The starting design is an antibody Fv set against a HEPN domain-containing protein.

Target: MPEDLEKAQVMFKLTRKGNWNACYDRLEHFKRFKNLDLIIKDLVKIRWVILHKKPTYQAISLNSQYKKEIIEFIELNMPHLKGILK

Starting design: VH: QVQLQESGPGLVKPSQTLSLTCSFSGFSLSSSYRYYGWIRQPSGKGLEWLAHIDYDDDKRYNPSLKSRLTISKDTSKNQVSLKITSVTAADTAVYFCARGPRSTYLFESWGQGTLVTVSS VL: DIQMTQSTSSLSASVGDRVTITCRASQSISTELNWYQQKPGKAVKLLIYWASFLESGVPSRFSGSGSGTDYTLTISSLQQEDFATYFCQQVKSKPVTFGQGTKLEIK

Co-folded model of the target and the binder:
């Protein structure tokens, strides 16, 4: 699914910056993703992404409880990264 | 669209084994990121989680009932089953199957339920 | 085990009313709380997940809020089809547990 590639790209960006749990990144840094709101809603529902609501901004991070599933999903949708993200 | 349908015996005698089956349409049990569970509701009472099984066959049971419960799935038939041994009148309830995102215990889709009465 | 308490078992209201249903956990559940709607003989419907996220296809008159131990489901303008029983569910601790339900009835 096309949305799966965008989901993988969002989560890959978070892995690159080390954004896990309380270590979040602001949503304004993800505005290039056309379906960002839908992506975040879906990823929060399955608990892979944590949404941080702050008074003047929102931010996201990955949930380390699901690290294995997250890495597998990124590798499935971005096969050139297989074996790199350990 | 996903549909779930419970099938059960309706009436079961005390001490027997209750067998339930949930059939899925519009969705394959071999799909990743999903788990399948059973919830029951005695008449006029609240909901009680019983068990769930993941797409990779990982199983979890309510500790208060664990010794009497067995959950299984058959991906070729697109079915999930629950057995409850040594039933008593306390097992009289409407039984629901449900589906949700793996490991979340969130139940996004439910069947309509099937009534099972335990009576002599 | 975490006990979920819905202090009101039955609530009477009229079409157009704003309705609030409450749920209290015996210990903090960190927004790991879901709301379900039940009508007799029908499949249970998920309304709200993780305390405040609206399930796809659920009307926007439904909303959820809360943190810690205290959570609410709000229906901003009650419709005829909203007369049902509403359950909260915690998933913070196993076994996952449900509230006893709040039945919403026509006044």

All structures and binding changes here are computational predictions, not observations. Numbering runs sequentially along each chain; binder residues are marked heavy or light, and unmarked residues belong to the target.

The Fv gathers around target Lys45, which forms salt bridges with heavy Glu108 and light Glu55 and rests against heavy Leu106, light Tyr49 and light Trp50. Nearby, CDR-H3 covers Ile46, light Glu32 pairs with Arg47, and heavy Tyr33 lies against Trp48 and Phe73.

## Variant 1

With light p.Trp50Glu and p.Glu55Gln in place, the binder is predicted to fall far short of the incumbent, here the starting design. Light Trp50 covers Val44, Lys45 and Arg47 and hydrogen-bonds to the target backbone. Removing its ring together with a charge partner of Lys45 leaves no reliable pose; either loss could be responsible.

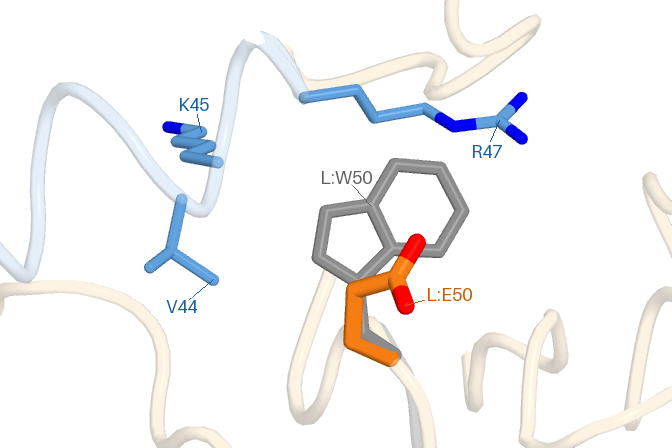
Light p.Trp50Glu overlaid on the earlier pose near Val44, Lys45 and Arg47, with the old side chain gray, the new orange and the target blue. Here and below, any dashes link polar atoms that lie close in one sampled model; the discussion ignores those that don't recur across predictions.

## Variant 2

Introduced together, light p.Glu32Tyr and p.Tyr49Asn give a severely compromised predicted affinity. The first removes the charge facing Arg47, the second the ring against Lys45. No dependable pose emerges to show what the replacements do.

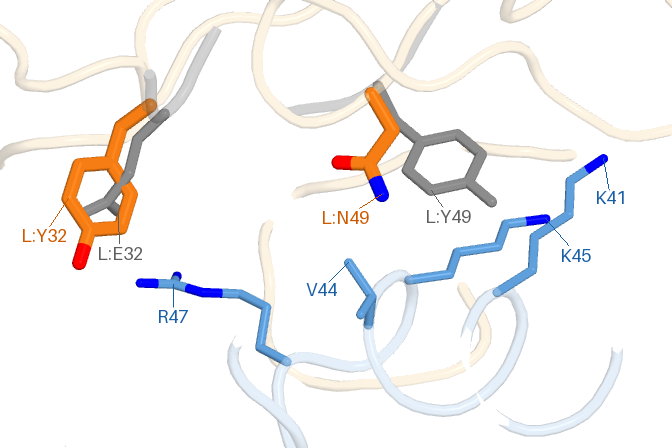
Light p.Glu32Tyr and p.Tyr49Asn overlaid on the earlier pose near Lys45 and Arg47.

## Variant 3

Heavy p.Ser103Ala and light p.Phe53Asn seem to leave computed affinity about intact, and the incumbent stays. Heavy Ala103 only grazes Tyr66, where serine packed; light Asn53 loses Leu51 and barely reaches Val44. These contacts appear dispensable in this setting.

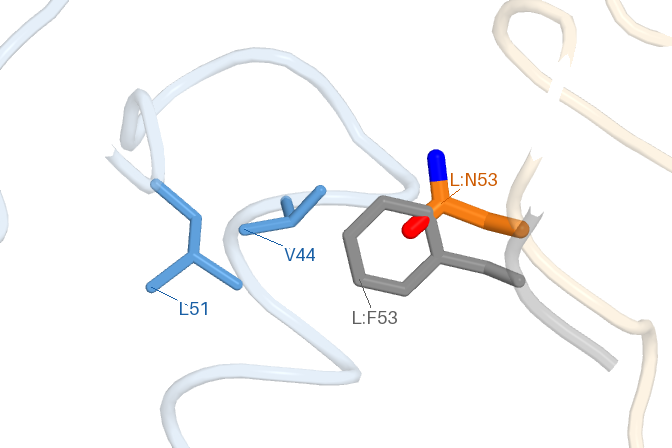
Light p.Phe53Asn beside Val44 and Leu51.

## Variant 4

The variant combining heavy p.Tyr33Asp, p.Leu106Tyr and p.Glu108Ser with light p.Leu54Gln is predicted to perform far worse than the incumbent. It gives up aromatic packing against Trp48 and Phe73 and a salt bridge to Lys45, while enlarging a neighbor of that lysine. Its placement is uncertain, and the effects cannot be separated.

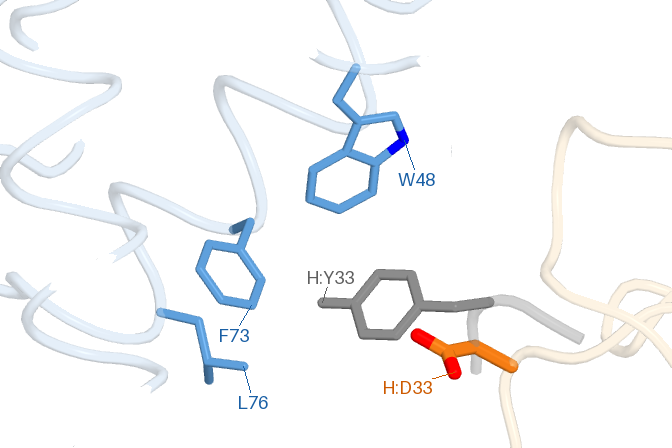
Heavy p.Tyr33Asp overlaid on the earlier pose near Trp48, Phe73 and Leu76.

## Variant 5

With light p.Tyr49Phe and p.Val96Pro, the binder is expected to outbind the incumbent, and replaces it. Light Phe49, lacking the hydroxyl, keeps Lys45 and also meets Lys41; lysine's methylene chain suits a nonpolar ring. Light position 96 has no stable target contact before or after, but could contribute through loop shape.

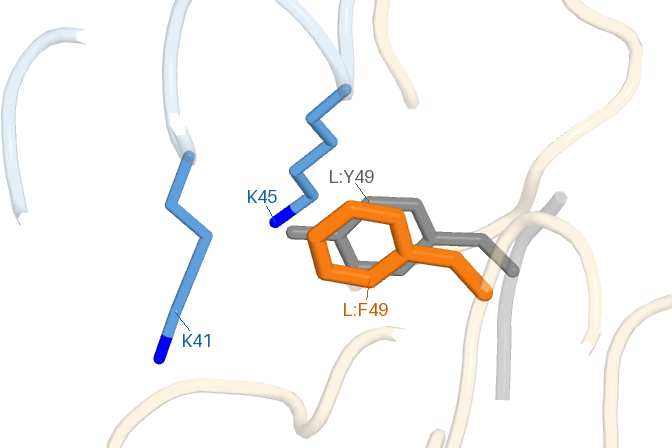
Light p.Tyr49Phe beside Lys41 and Lys45.

## Variant 6

Introducing heavy p.Arg102Gly and light p.Phe49Tyr sharply lowers modelled affinity. The incumbent's heavy Arg102 forms a salt bridge with Glu69, whereas glycine merely brushes Ile46. Lys41 loses its packing with light position 49 and trades a hydrogen bond to the light Leu54 backbone for one to light Ser56. The lost charge pair may matter here.

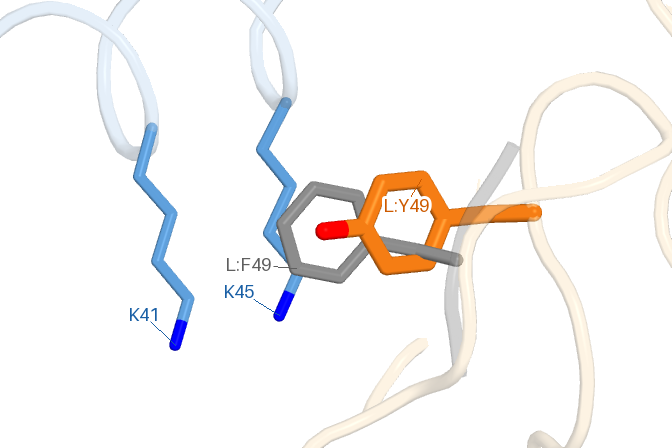
Light p.Phe49Tyr beside Lys41 and Lys45.

## Variant 7

Heavy p.Tyr33Ile, p.Ser103Thr and p.Glu108Phe with light p.Leu54Trp seem to diminish predicted affinity greatly. The ring against Trp48 disappears, and phenylalanine cannot replace glutamate's salt bridge to Lys45. Without a trustworthy pose, these remain plausible causes only.

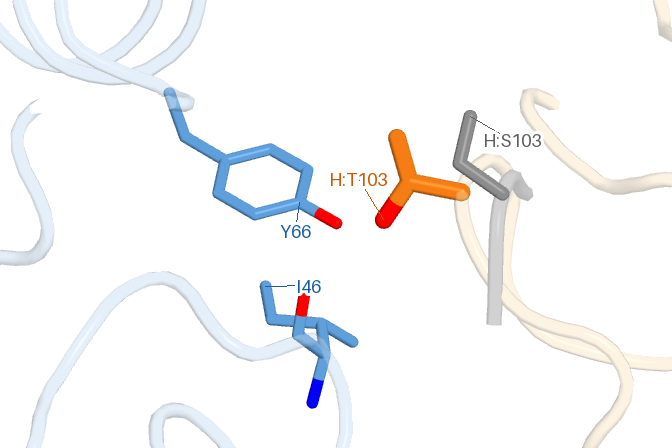
Heavy p.Ser103Thr overlaid on the earlier pose near Ile46 and Tyr66.

## Variant 8

Against the target, the heavy p.Tyr35Gly, light p.Glu32Asn variant is computed to perform better, and becomes the incumbent. Light Glu32 by now scarcely touches Arg47, while asparagine hydrogen-bonds to it, suggesting that a well-placed amide can outdo a poorly placed charge. Heavy position 35 makes no lasting contact either way, though it may act indirectly. Heavy Thr104 releases Ile46.

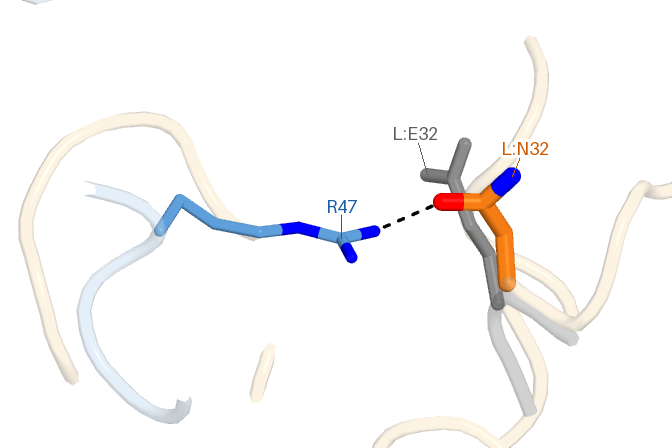
Light p.Glu32Asn beside Arg47.

## Variant 9

With heavy p.Arg34Tyr, p.Asp56Ser and p.Arg102Gly and light p.Phe49Tyr in place, the binder is predicted to outbind the incumbent, and all are carried forward. The Glu69 salt bridge and Lys41 packing go, but heavy Tyr33 gains Phe73, heavy Pro101 gains Lys45, and heavy Thr104 regains Ile46.

The latter two mutations fared badly in variant 6, so context evidently matters. Heavy positions 34 and 56 make no steady target contact; they, or the mutations of variant 8, may help the loops settle differently.

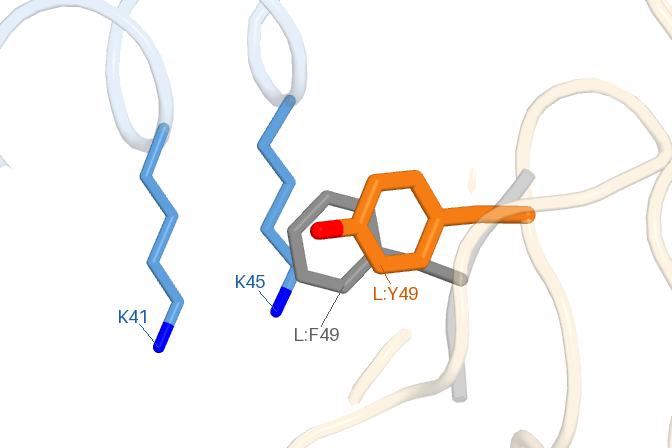
Light p.Phe49Tyr beside Lys41 and Lys45.

## Variant 10

Introduced into the binder, heavy p.Gly102Val and light p.Ser56Asp give a reduced predicted affinity. Valine packs against Ile46 and Trp48, and aspartate gains a salt bridge to Lys41. However, the pose shifts: CDR-H1 hydrogen-bonds to Asp4, heavy Tyr33 leaves Trp48 and Phe73, and heavy Pro101 leaves Lys45. The new contacts apparently do not repay those displaced.

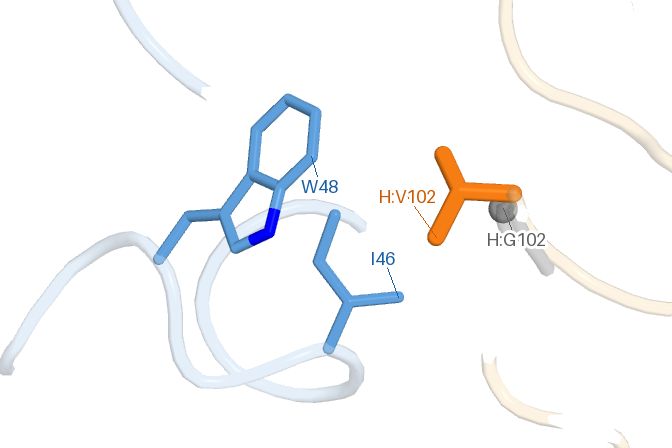
Heavy p.Gly102Val near Ile46 and Trp48, with the old binder overlaid on the new pose.

## Variant 11

Light p.Tyr49Gln and p.Phe53Pro seem to cut computed affinity steeply. Aromatic packing against Lys45, Val44 and Leu51 is removed, and proline may also distort CDR-L2. The complex cannot be modelled with confidence.

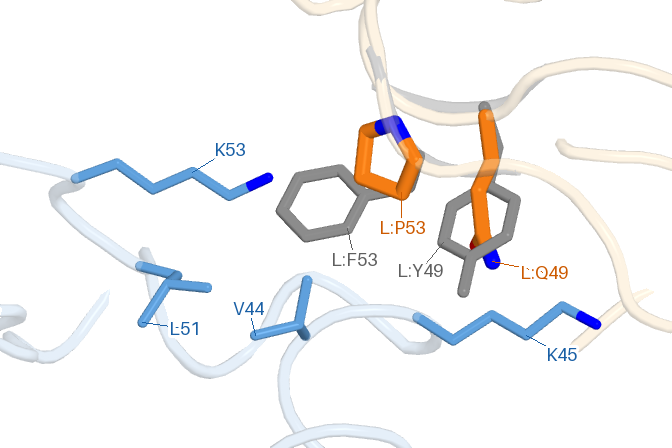
Light p.Tyr49Gln and p.Phe53Pro overlaid on the earlier pose near Val44, Lys45 and Leu51.

## Variant 12

The heavy p.Thr104Ser, light p.Phe53Asn variant is expected to perform far worse than the incumbent. Serine, lacking threonine's methyl, loses Ile46; asparagine loses Val44 and Leu51. The pose shifts, parting heavy Tyr33 from Trp48. Since variant 3 tolerated light Asn53, suspicion falls on the methyl, although the background also differs.

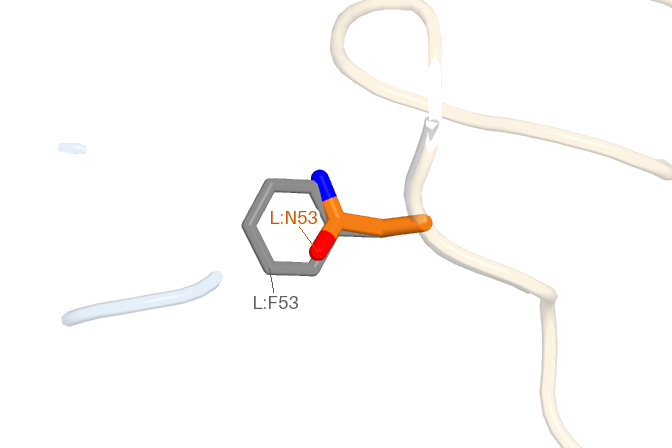
Light p.Phe53Asn, with the old binder overlaid on the new pose.

## Variant 13

With heavy p.Tyr33Val, p.Tyr55Asn and p.Gly102Ile and light p.Phe53Tyr, the binder is predicted to trail the incumbent badly. None of the new heavy side chains holds a target contact, and light Tyr53 keeps Val44 but not Leu51. Losing the ring against Trp48 and Phe73 probably contributes.

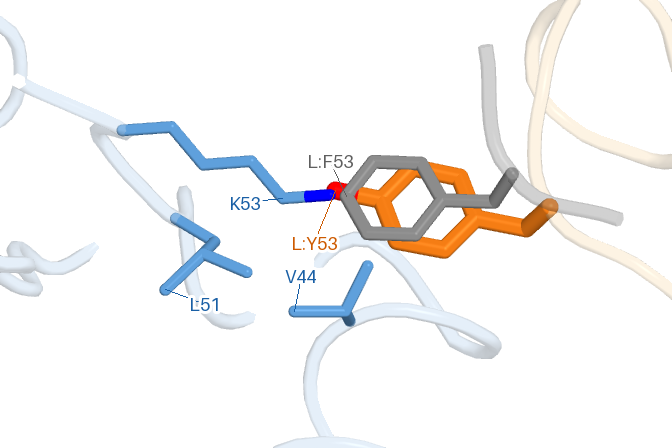
Light p.Phe53Tyr beside target Val44, Leu51 and Lys53.

## Variant 14

Together, heavy p.Leu106Gly and light p.Trp50Ser give a much weaker modelled affinity. Glycine abandons Lys45. Serine keeps the hydrogen bond to the Val44 backbone, but neither the one to Lys45 nor tryptophan's packing. Arg47 also loses light Ser30 and light Thr31, and its new contacts with heavy Thr104 and light Val91 apparently cannot compensate.

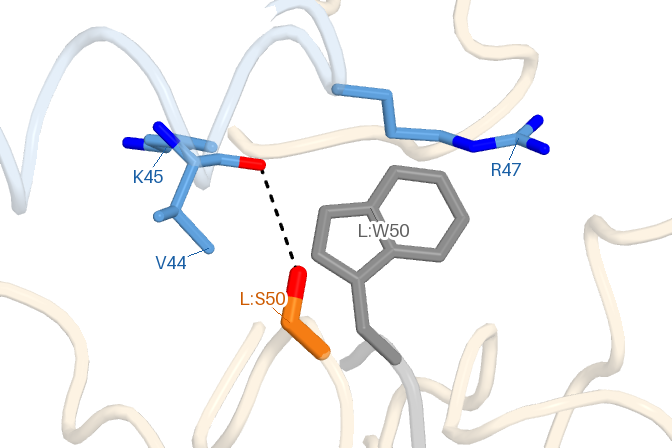
Light p.Trp50Ser beside Val44, Lys45 and Arg47.

## Variant 15

Heavy p.Gly102Pro with light p.Thr31Ile, p.Asn32Gly and p.Phe53Asn seems to diminish predicted affinity drastically. The CDR-L1 side chains that hydrogen-bond to Arg47 vanish, as does the ring on Val44 and Leu51, while proline restricts CDR-H3. No convincing pose remains to distinguish these effects.

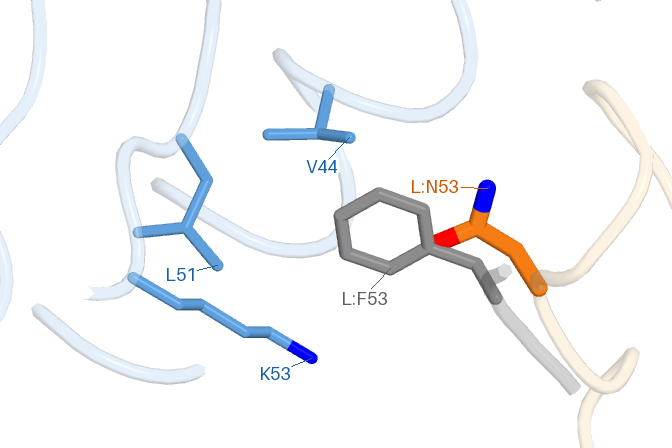
Light p.Phe53Asn overlaid on the earlier pose near Val44 and Leu51.

## Variant 16

Against the target, the heavy p.Glu108Trp, light p.Tyr49Gln variant is computed to perform far worse than the incumbent. Both mutations take a partner from Lys45, one ionic and one aromatic, which may explain why no reliable binding mode is found.

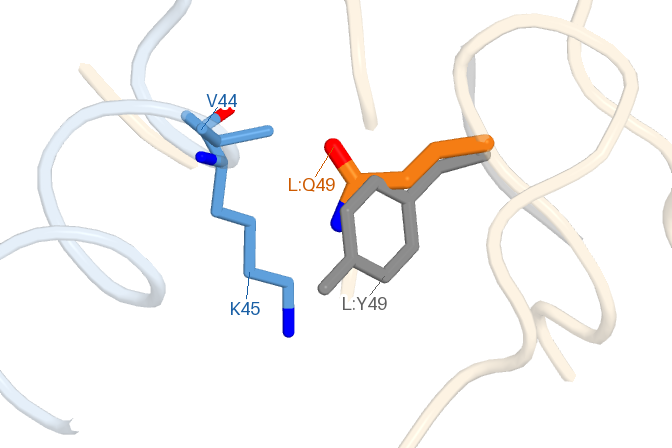
Light p.Tyr49Gln overlaid on the earlier pose near Val44 and Lys45.

## Variant 17

With heavy p.Pro101Ile and p.Gly102Asn in place, the binder is predicted to underperform the incumbent by a wide margin. Isoleucine retains proline's contacts with Lys45 and Ile46, and asparagine skims Ile46, Trp48 and Tyr66, so local contacts explain little. Heavy Thr104 loses Ile46 and light Ser30 loses Arg47, perhaps through altered loop geometry.

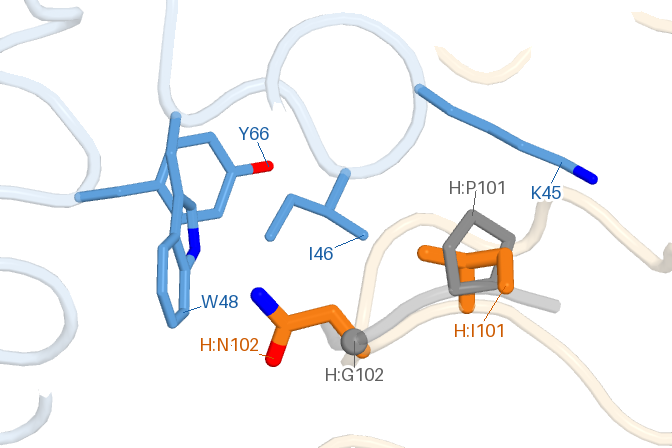
Heavy p.Pro101Ile and p.Gly102Asn beside Lys45, Ile46, Trp48 and Tyr66.

## The resulting design

Variant 9 is the best overall, with predicted binding far better than the start. It carries heavy p.Arg34Tyr, p.Tyr35Gly, p.Asp56Ser and p.Arg102Gly, and light p.Glu32Asn and p.Val96Pro; light position 49 is tyrosine again.

Final design: VH: QVQLQESGPGLVKPSQTLSLTCSFSGFSLSSSYYGYGWIRQPSGKGLEWLAHIDYSDDKRYNPSLKSRLTISKDTSKNQVSLKITSVTAADTAVYFCARGPGSTYLFESWGQGTLVTVSS VL: DIQMTQSTSSLSASVGDRVTITCRASQSISTNLNWYQQKPGKAVKLLIYWASFLESGVPSRFSGSGSGTDYTLTISSLQQEDFATYFCQQVKSKPPTFGQGTKLEIK

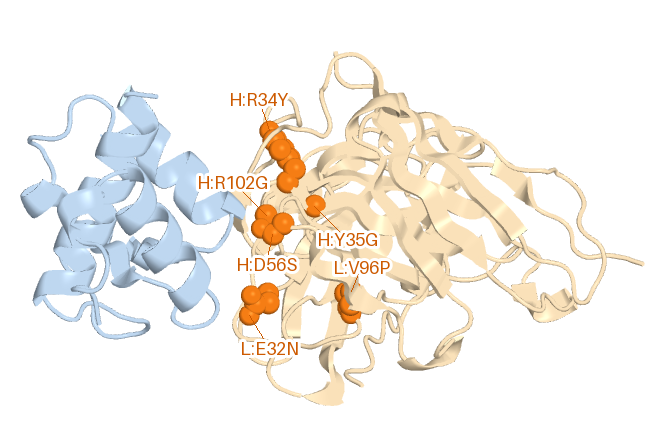
The final complex, with the target pale blue, the binder pale orange and side chains differing from the start as orange spheres.

The predictions favor enclosing target Lys45 with carboxylates at heavy 108 and light 55, leucine at heavy 106, tyrosine or phenylalanine at light 49, and tryptophan at light 50. For Arg47 they favor neutral hydrogen-bond partners across light 30 to 32. Nonpolar surfaces are served by heavy Tyr33 on Trp48 and Phe73, heavy Pro101 and heavy Thr104 on Ile46, and, less certainly, light Phe53 on Val44 and Leu51.

They disfavor stripping rings or charges from around Lys45, replacing heavy Tyr33, and enlarging heavy Gly102 in the final background. Because every variant combines mutations, these preferences are inferences, and they may change with the surrounding loops.